# Reshaping a nanobody interface against an ABM domain

The starting design is a nanobody (VHH) of 122 residues, set against an ABM domain-containing protein from Spirochaetota. Every structure and binding outcome here is a computer prediction, not a measurement.

Target sequence: MYVIIVDIIVKDGFEDRYRDAVMIHARTCLSLEESCLRFDVLQAPGDARRFTLCEAYPDEATFMNVHRKTAHFERYLETTTAWVQSKDARTFTRLYPED

Starting design: QVQLVESGGGLVQAGGSLRLSCAASGLSDNNVFIGWFRQAPGKEREFVAAIPWSGRTSYADSVKGRFTISRDNSKNTQYLQMNSLKPEDTAVYYCAAYEFDGDGSGRYSVYWGQGTQVTVSS

Residues are numbered sequentially along each chain, without an antibody numbering scheme.

The nanobody lies across the target's helices and reaches a neighboring strand. In its CDR2, P52, W53 and S54 gather around target E74, while A50 and S58 meet target E78. In CDR3, Y98 hydrogen-bonds to target R68, F100 rests against target F63, M64, A89 and T91, and Y108 lies along the strand. The framework also takes part: F37 and W112 cover target T81, F47 meets target E78, and E44 forms a salt bridge with target R17.

## CDR3 and CDR1 around target L77 and T81

Looking at the first candidate, S58->L + Y98->W + G106->T + V110->N, the predicted binding verdict is strongly unfavorable. Leucine cannot keep S58's hydrogen bond to target E78, and tryptophan lacks the hydroxyl of Y98, the partner of target R68. Asparagine makes a nonpolar contact with target T81 polar, while threonine adds bulk near target A89. No reliable pose emerges, so these are possible costs, and none can be singled out.

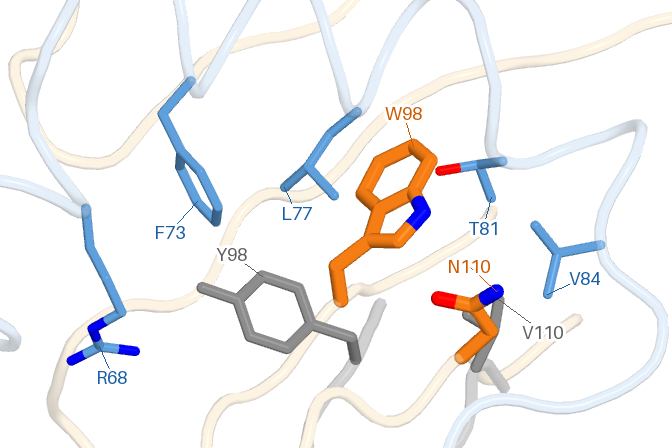
Y98->W and V110->N, laid onto the earlier pose near target R68, F73, L77, T81 and V84, with old side chains gray, new ones orange and target residues blue. Dashes in these pictures mark polar contacts in a single prediction; only those that persist from model to model count as bonds in the text.

Next comes Y108->W, and the predicted call is that it greatly enhances binding. In CDR3, the tyrosine lies against target K87, D88 and A89. The tryptophan keeps target K87 and reaches target F73, suggesting that its larger ring system fits a hydrophobic spot between strand and helix. Elsewhere, W112 gains target A82 and V110 loses target T81. This candidate becomes the best design so far.

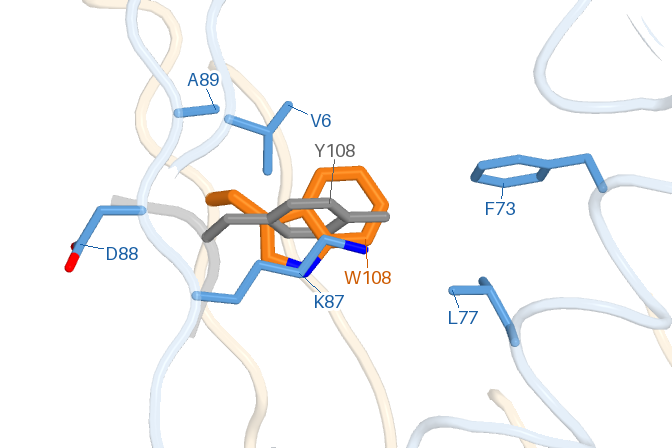
Y108->W beside target F73, L77, K87, D88 and A89.

It would seem that F33->M leaves predicted affinity for the target much lower. F33, in CDR1, has no lasting contact with the target, and the mutant cannot be placed with confidence, so contacts do not explain the result. The ring may help support the nanobody's own loops, and it is retained.

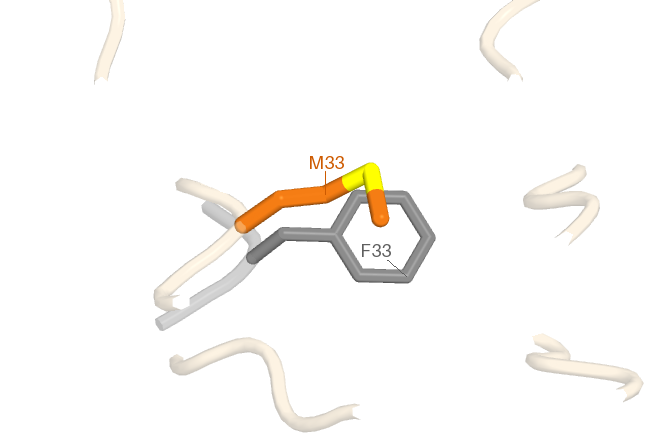
F33->M, with no target residue near enough to be drawn.

With I34->T + S54->R + R56->N + W108->Q in place, the target is predicted to be engaged far worse than by the best design so far. All four positions have partners beforehand: I34 in CDR1 touches target L77 and T81, S54 and R56 make polar bonds to target E74, and W108 meets target F73 and K87. The candidate has no dependable pose. Losing hydrophobic surface and disturbing the polar bonds could both contribute.

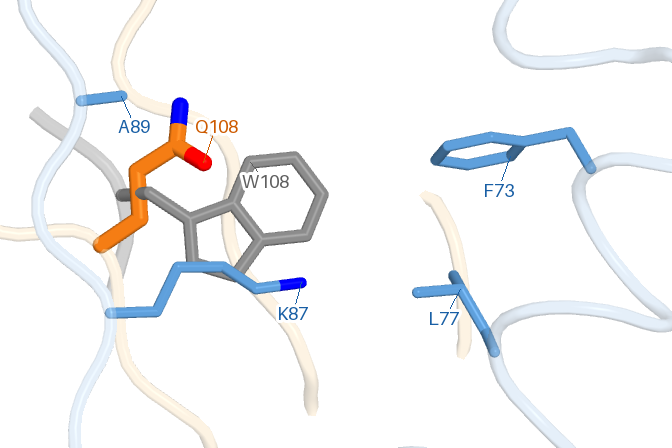
W108->Q near target F73, L77, K87 and A89.

## The loops between target K69 and K87

The W53->F change helps predicted binding. This CDR2 residue leans on target K69 with either ring, but the phenylalanine version also regains a backbone hydrogen bond to target E74 seen in the starting design. W108 now reaches target L77, and V110 returns to target T81. The smaller ring may let the whole nanobody settle more closely, and F53 is carried forward with W108.

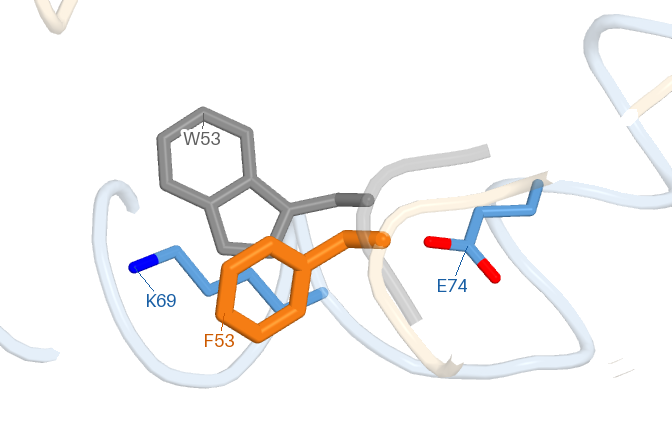
W53->F beside target K69 and E74.

For Y98->F + D101->E + G106->P + R107->K, the computed verdict is strongly unfavorable. Within CDR3, phenylalanine removes the hydroxyl from Y98, which hydrogen-bonds to target R68. D101 has no regular partner, and G106 and R107 only graze the target strand around A89. Proline could restrict a backbone shape that glycine allows, but with four mutations and no trustworthy pose, that remains a guess.

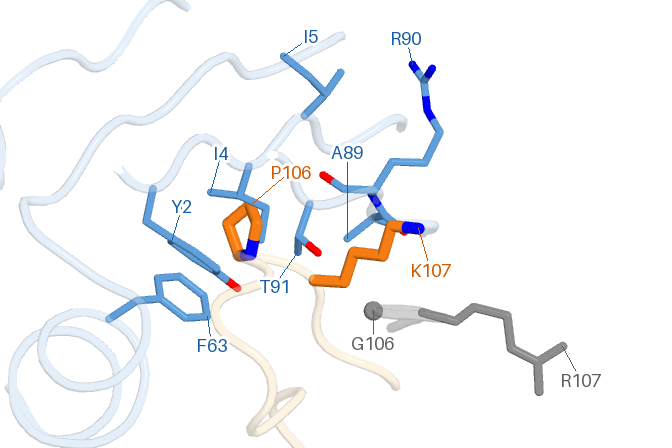
G106->P and R107->K, laid onto the earlier pose near target Y2, I4, F63, A89, R90 and T91.

The next candidate is V110->L, and the predicted call is that it does little to binding. The longer CDR3 side chain keeps target T81 and adds target V84 and K87, while its backbone hydrogen-bonds to that of K87. However, the pose shifts. R56 gains a salt bridge to target E74, but F53 and Y98 lose their hydrogen bonds to target E74 and R68, and R45 approaches the like charge of target K11. Gains and losses appear to cancel, and the best design so far keeps its valine.

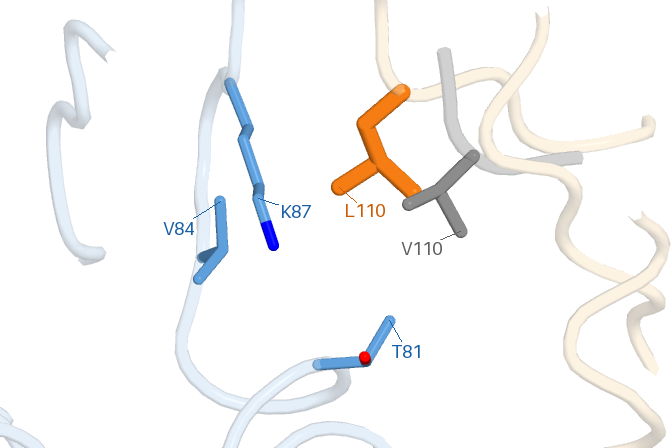
V110->L beside target T81, V84 and K87.

It would seem that F53->H + Y98->T + F100->D + D101->E leaves modelled affinity far lower. Three aromatic residues become smaller or more polar at once. F100 had rested on target I4, F63 and M64, a greasy patch where aspartate would be costly to bury, and threonine is unlikely to match Y98's reach to target R68 and L77. The new pose is too uncertain to check either explanation.

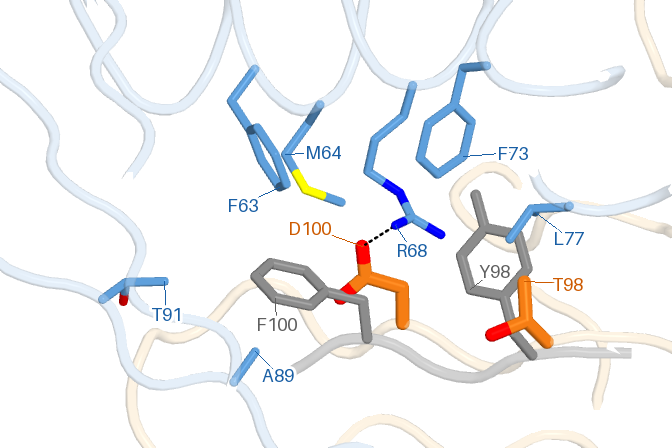
F100->D and Y98->T near target F63, M64, R68, F73 and L77.

## Packing along the helix from target E74 to T81

With D29->S + I34->F + P52->N + W108->T in place, the target is expected to be engaged much less well than by the best design so far. D29, in CDR1, only brushes target R68, but I34, P52 and W108 all press against the helix. Phenylalanine may crowd target L77 and T81, asparagine may loosen CDR2 beside target E74, and threonine offers little of tryptophan's surface. No convincing pose is available to separate these effects.

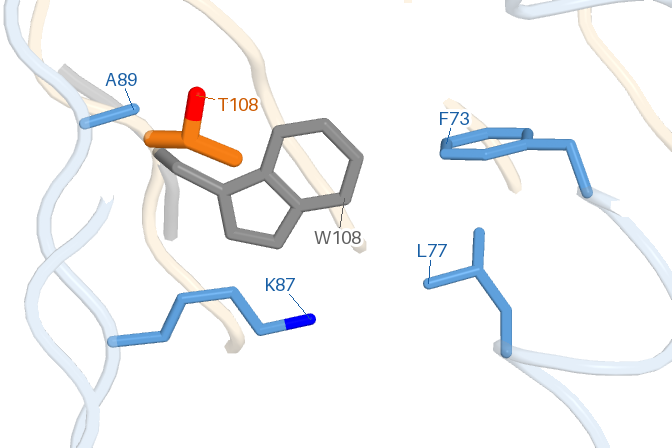
W108->T near target F73, L77, K87 and A89.

The F33->M + I34->A + P52->Y + W108->D combination badly hurts predicted binding. In a shifted pose, M33 reaches target L77 and Y52 hydrogen-bonds to target E74 and E78. Meanwhile, A34 loses the isoleucine's hold on target L77 and T81, and D108 only skims target K87, giving up target F73 and L77. The new polar contacts seem a poor exchange for hydrophobic packing, though the mutations cannot be ranked from this candidate.

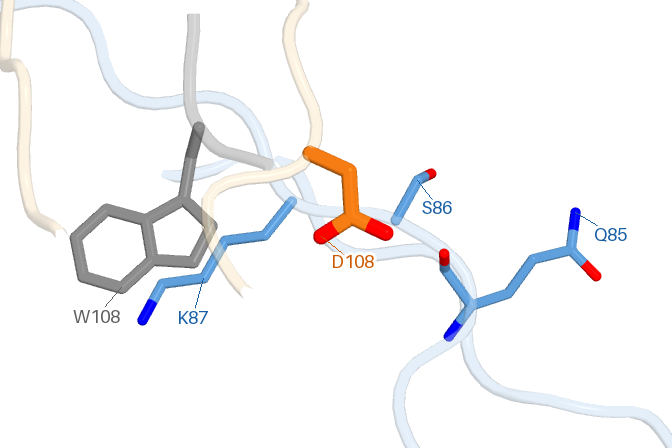
W108->D near target Q85, S86 and K87, with the old binder laid onto the new pose.

Looking at P52->Y alone, the predicted verdict is strongly unfavorable. Like the proline, the tyrosine rests against target E74, and it adds hydrogen bonds to that residue's backbone and to target E78. Yet I34 loses target L77 and T81, and A50 loses target E78, even as F33 picks up target L77. The bulky ring probably displaces its neighbors, or the loop may need proline's rigidity. A residue can gain contacts while the interface as a whole suffers.

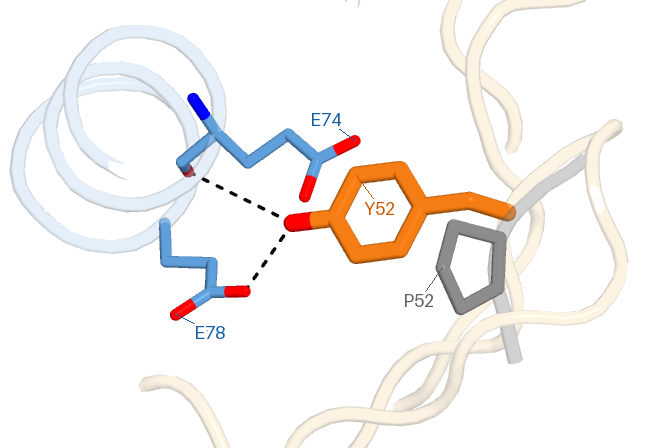
P52->Y beside target E74 and E78, with the old binder laid onto the new pose.

For N30->P + F53->Y + R107->I + V110->P, the predicted call is sharply reduced binding. N30 lightly touches target M64 and R68, as R107 does target A89, while F53 and V110 sit more firmly on target K69 and T81, respectively. Proline removes a backbone hydrogen-bond donor and limits conformation, here in both CDR1 and CDR3. That is a plausible cause, but the pose is unresolved and the other mutations may share responsibility.

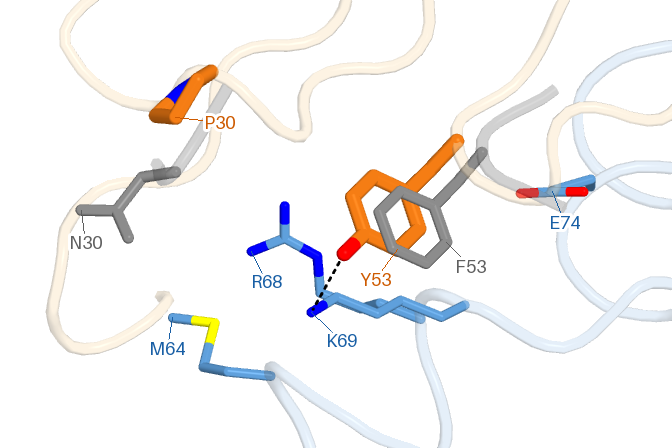
F53->Y and N30->P near target M64, R68, K69 and E74.

## CDR3 beside the target strand

It would seem that W108->Y, a return to the starting residue, leaves predicted affinity much lower. Tyrosine touches target K87 and A89 but misses target F73 and L77, and I34 loses target T81. The preference for tryptophan therefore holds with either W53 or F53 in CDR2, supporting the inference that its larger nonpolar surface matters.

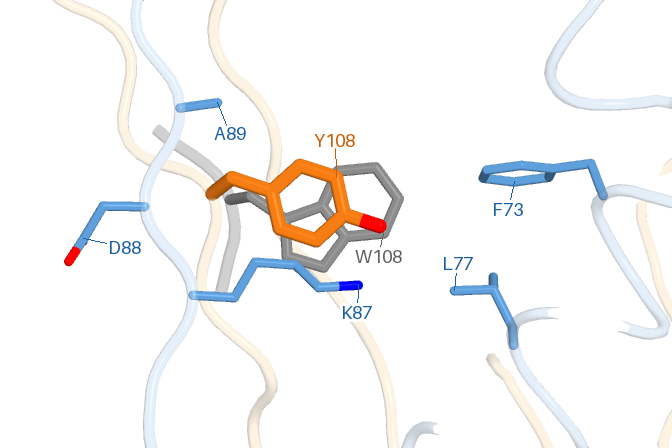
W108->Y beside target F73, L77, K87, D88 and A89.

With F53->D + S105->I + S109->R + V110->L in place, the target is predicted to be engaged better than by the best design so far. Where S109 had no steady partner, R109 forms a salt bridge with target D88. L110 covers target T81 and V84 and pairs its backbone with that of target K87. D53 only brushes target R68 and K69, and I105 only brushes target T91.

Elsewhere, R56 gains a hydrogen bond to the backbone of target K69 and V32 meets target R68, while Y98 loses its bond to target R68 and F100 leaves target I4. A firmer hold on the strand may outweigh the losses. Since V110->L alone is about neutral, the gain seems to need at least one of its companions. All four are carried forward.

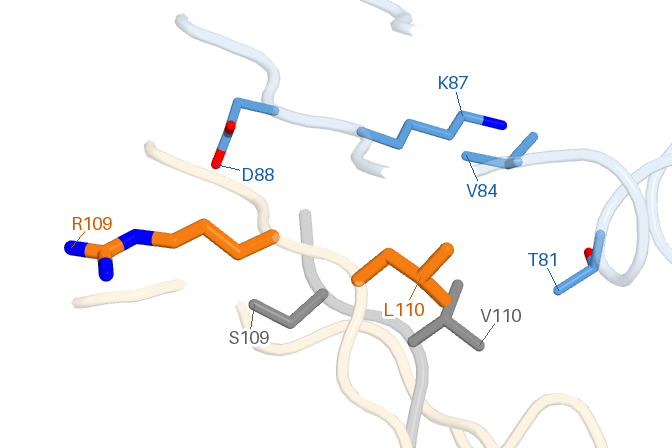
V110->L and S109->R beside target T81, V84, K87 and D88.

## The CDR2 turn and the middle of CDR3

The R56->N change hurts predicted binding. Arginine is long enough to hydrogen-bond to the backbone of target K69, lie against target A71 and form a salt bridge with target E74. The shorter, neutral asparagine merely grazes target E74 and R75. Reach and charge both appear useful here, and R56 stays.

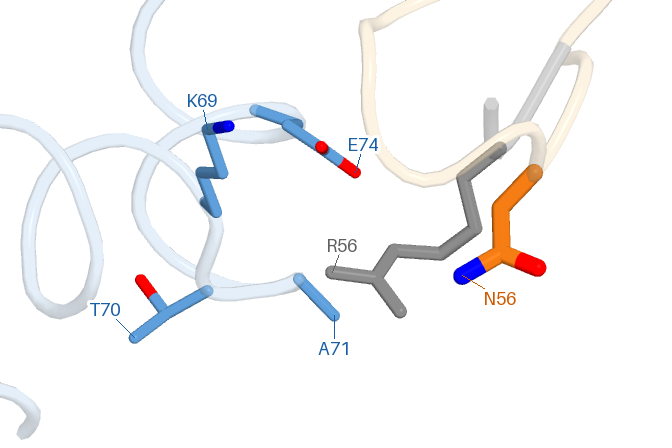
R56->N beside target K69, T70, A71 and E74.

Looking at S54->H, the computed verdict is strongly unfavorable. Histidine keeps the serine's hydrogen bond to target E74 and adds packing against target K69 and a bond to its backbone. But R56 loses its own bond to that backbone and its contact with target A71, and V32 loses target R68. The ring seems to compete with the neighboring arginine, for which serine leaves room.

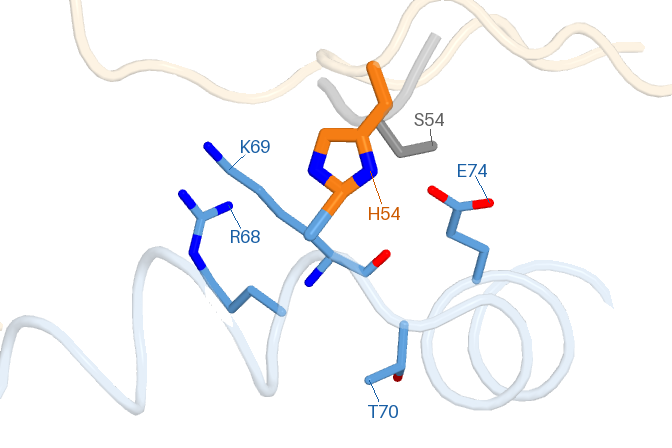
S54->H beside target R68, K69, T70 and E74.

For G102->S, the predicted call is essentially no change in binding. Neither glycine nor serine makes a lasting target contact from this part of CDR3, which probably has space for a small side chain. The glycine is kept.

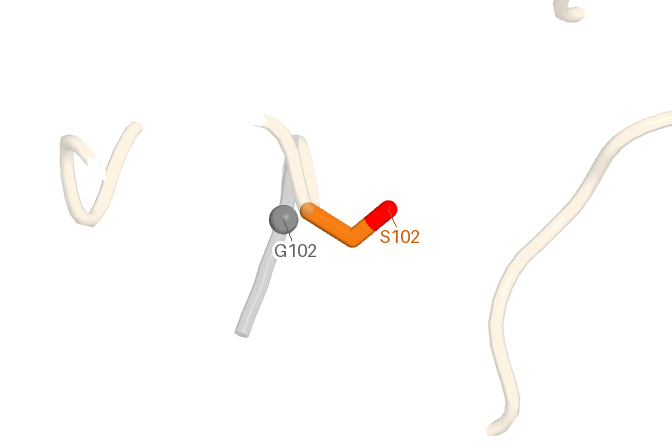
G102->S, with no target residue near enough to be drawn.

## The interface as a whole

The best design overall differs from the start by W53->D + S105->I + Y108->W + S109->R + V110->L. It is predicted to bind far better than the starting design, and its interface is modelled with confidence.

Final design: QVQLVESGGGLVQAGGSLRLSCAASGLSDNNVFIGWFRQAPGKEREFVAAIPDSGRTSYADSVKGRFTISRDNSKNTQYLQMNSLKPEDTAVYYCAAYEFDGDGIGRWRLYWGQGTQVTVSS

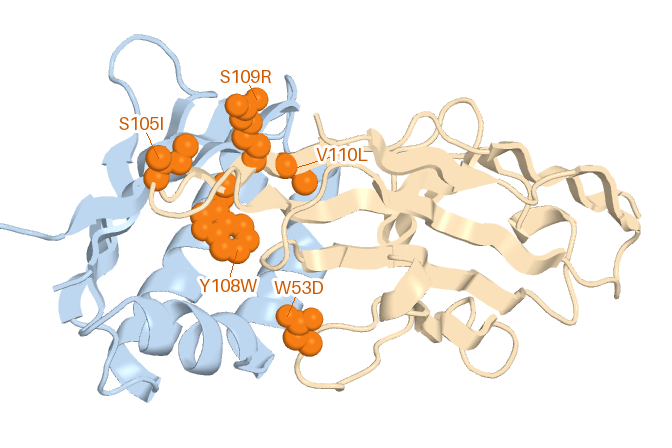
The final complex, with the target pale blue, the binder pale orange and side chains that differ from the start shown as orange spheres.

The predictions favor a CDR3 that runs along the target strand, with the backbones of G106, W108 and L110 bonded to those of target T91, A89 and K87. Tryptophan at binder position 108 is the best-supported choice, although its partners vary: it meets target F73 in earlier designs and target M64 and A89 in the final one. A positive side chain at 109 facing target D88 and a leucine at 110 over target T81 and V84 are favored only as part of a group.

On the helical side, the predictions favor compact P52, small polar S54 and long, positive R56 around target E74. Binder position 53 does better with phenylalanine than tryptophan and accepts aspartate in combination. I34 and Y98 cover target L77, S58 bonds to target E78, and framework F37 and W112 cover target T81 and A82, though none of these is tested alone.

The predictions argue against bulky rings at binder positions 52 and 54, shortening R56 to asparagine, and replacing F33 with methionine. Small or polar residues at 108 and new loop prolines appear only in poorly faring combinations, so they also call for caution. Above all, the predictions favor new contacts that cost the neighboring residues less than they bring.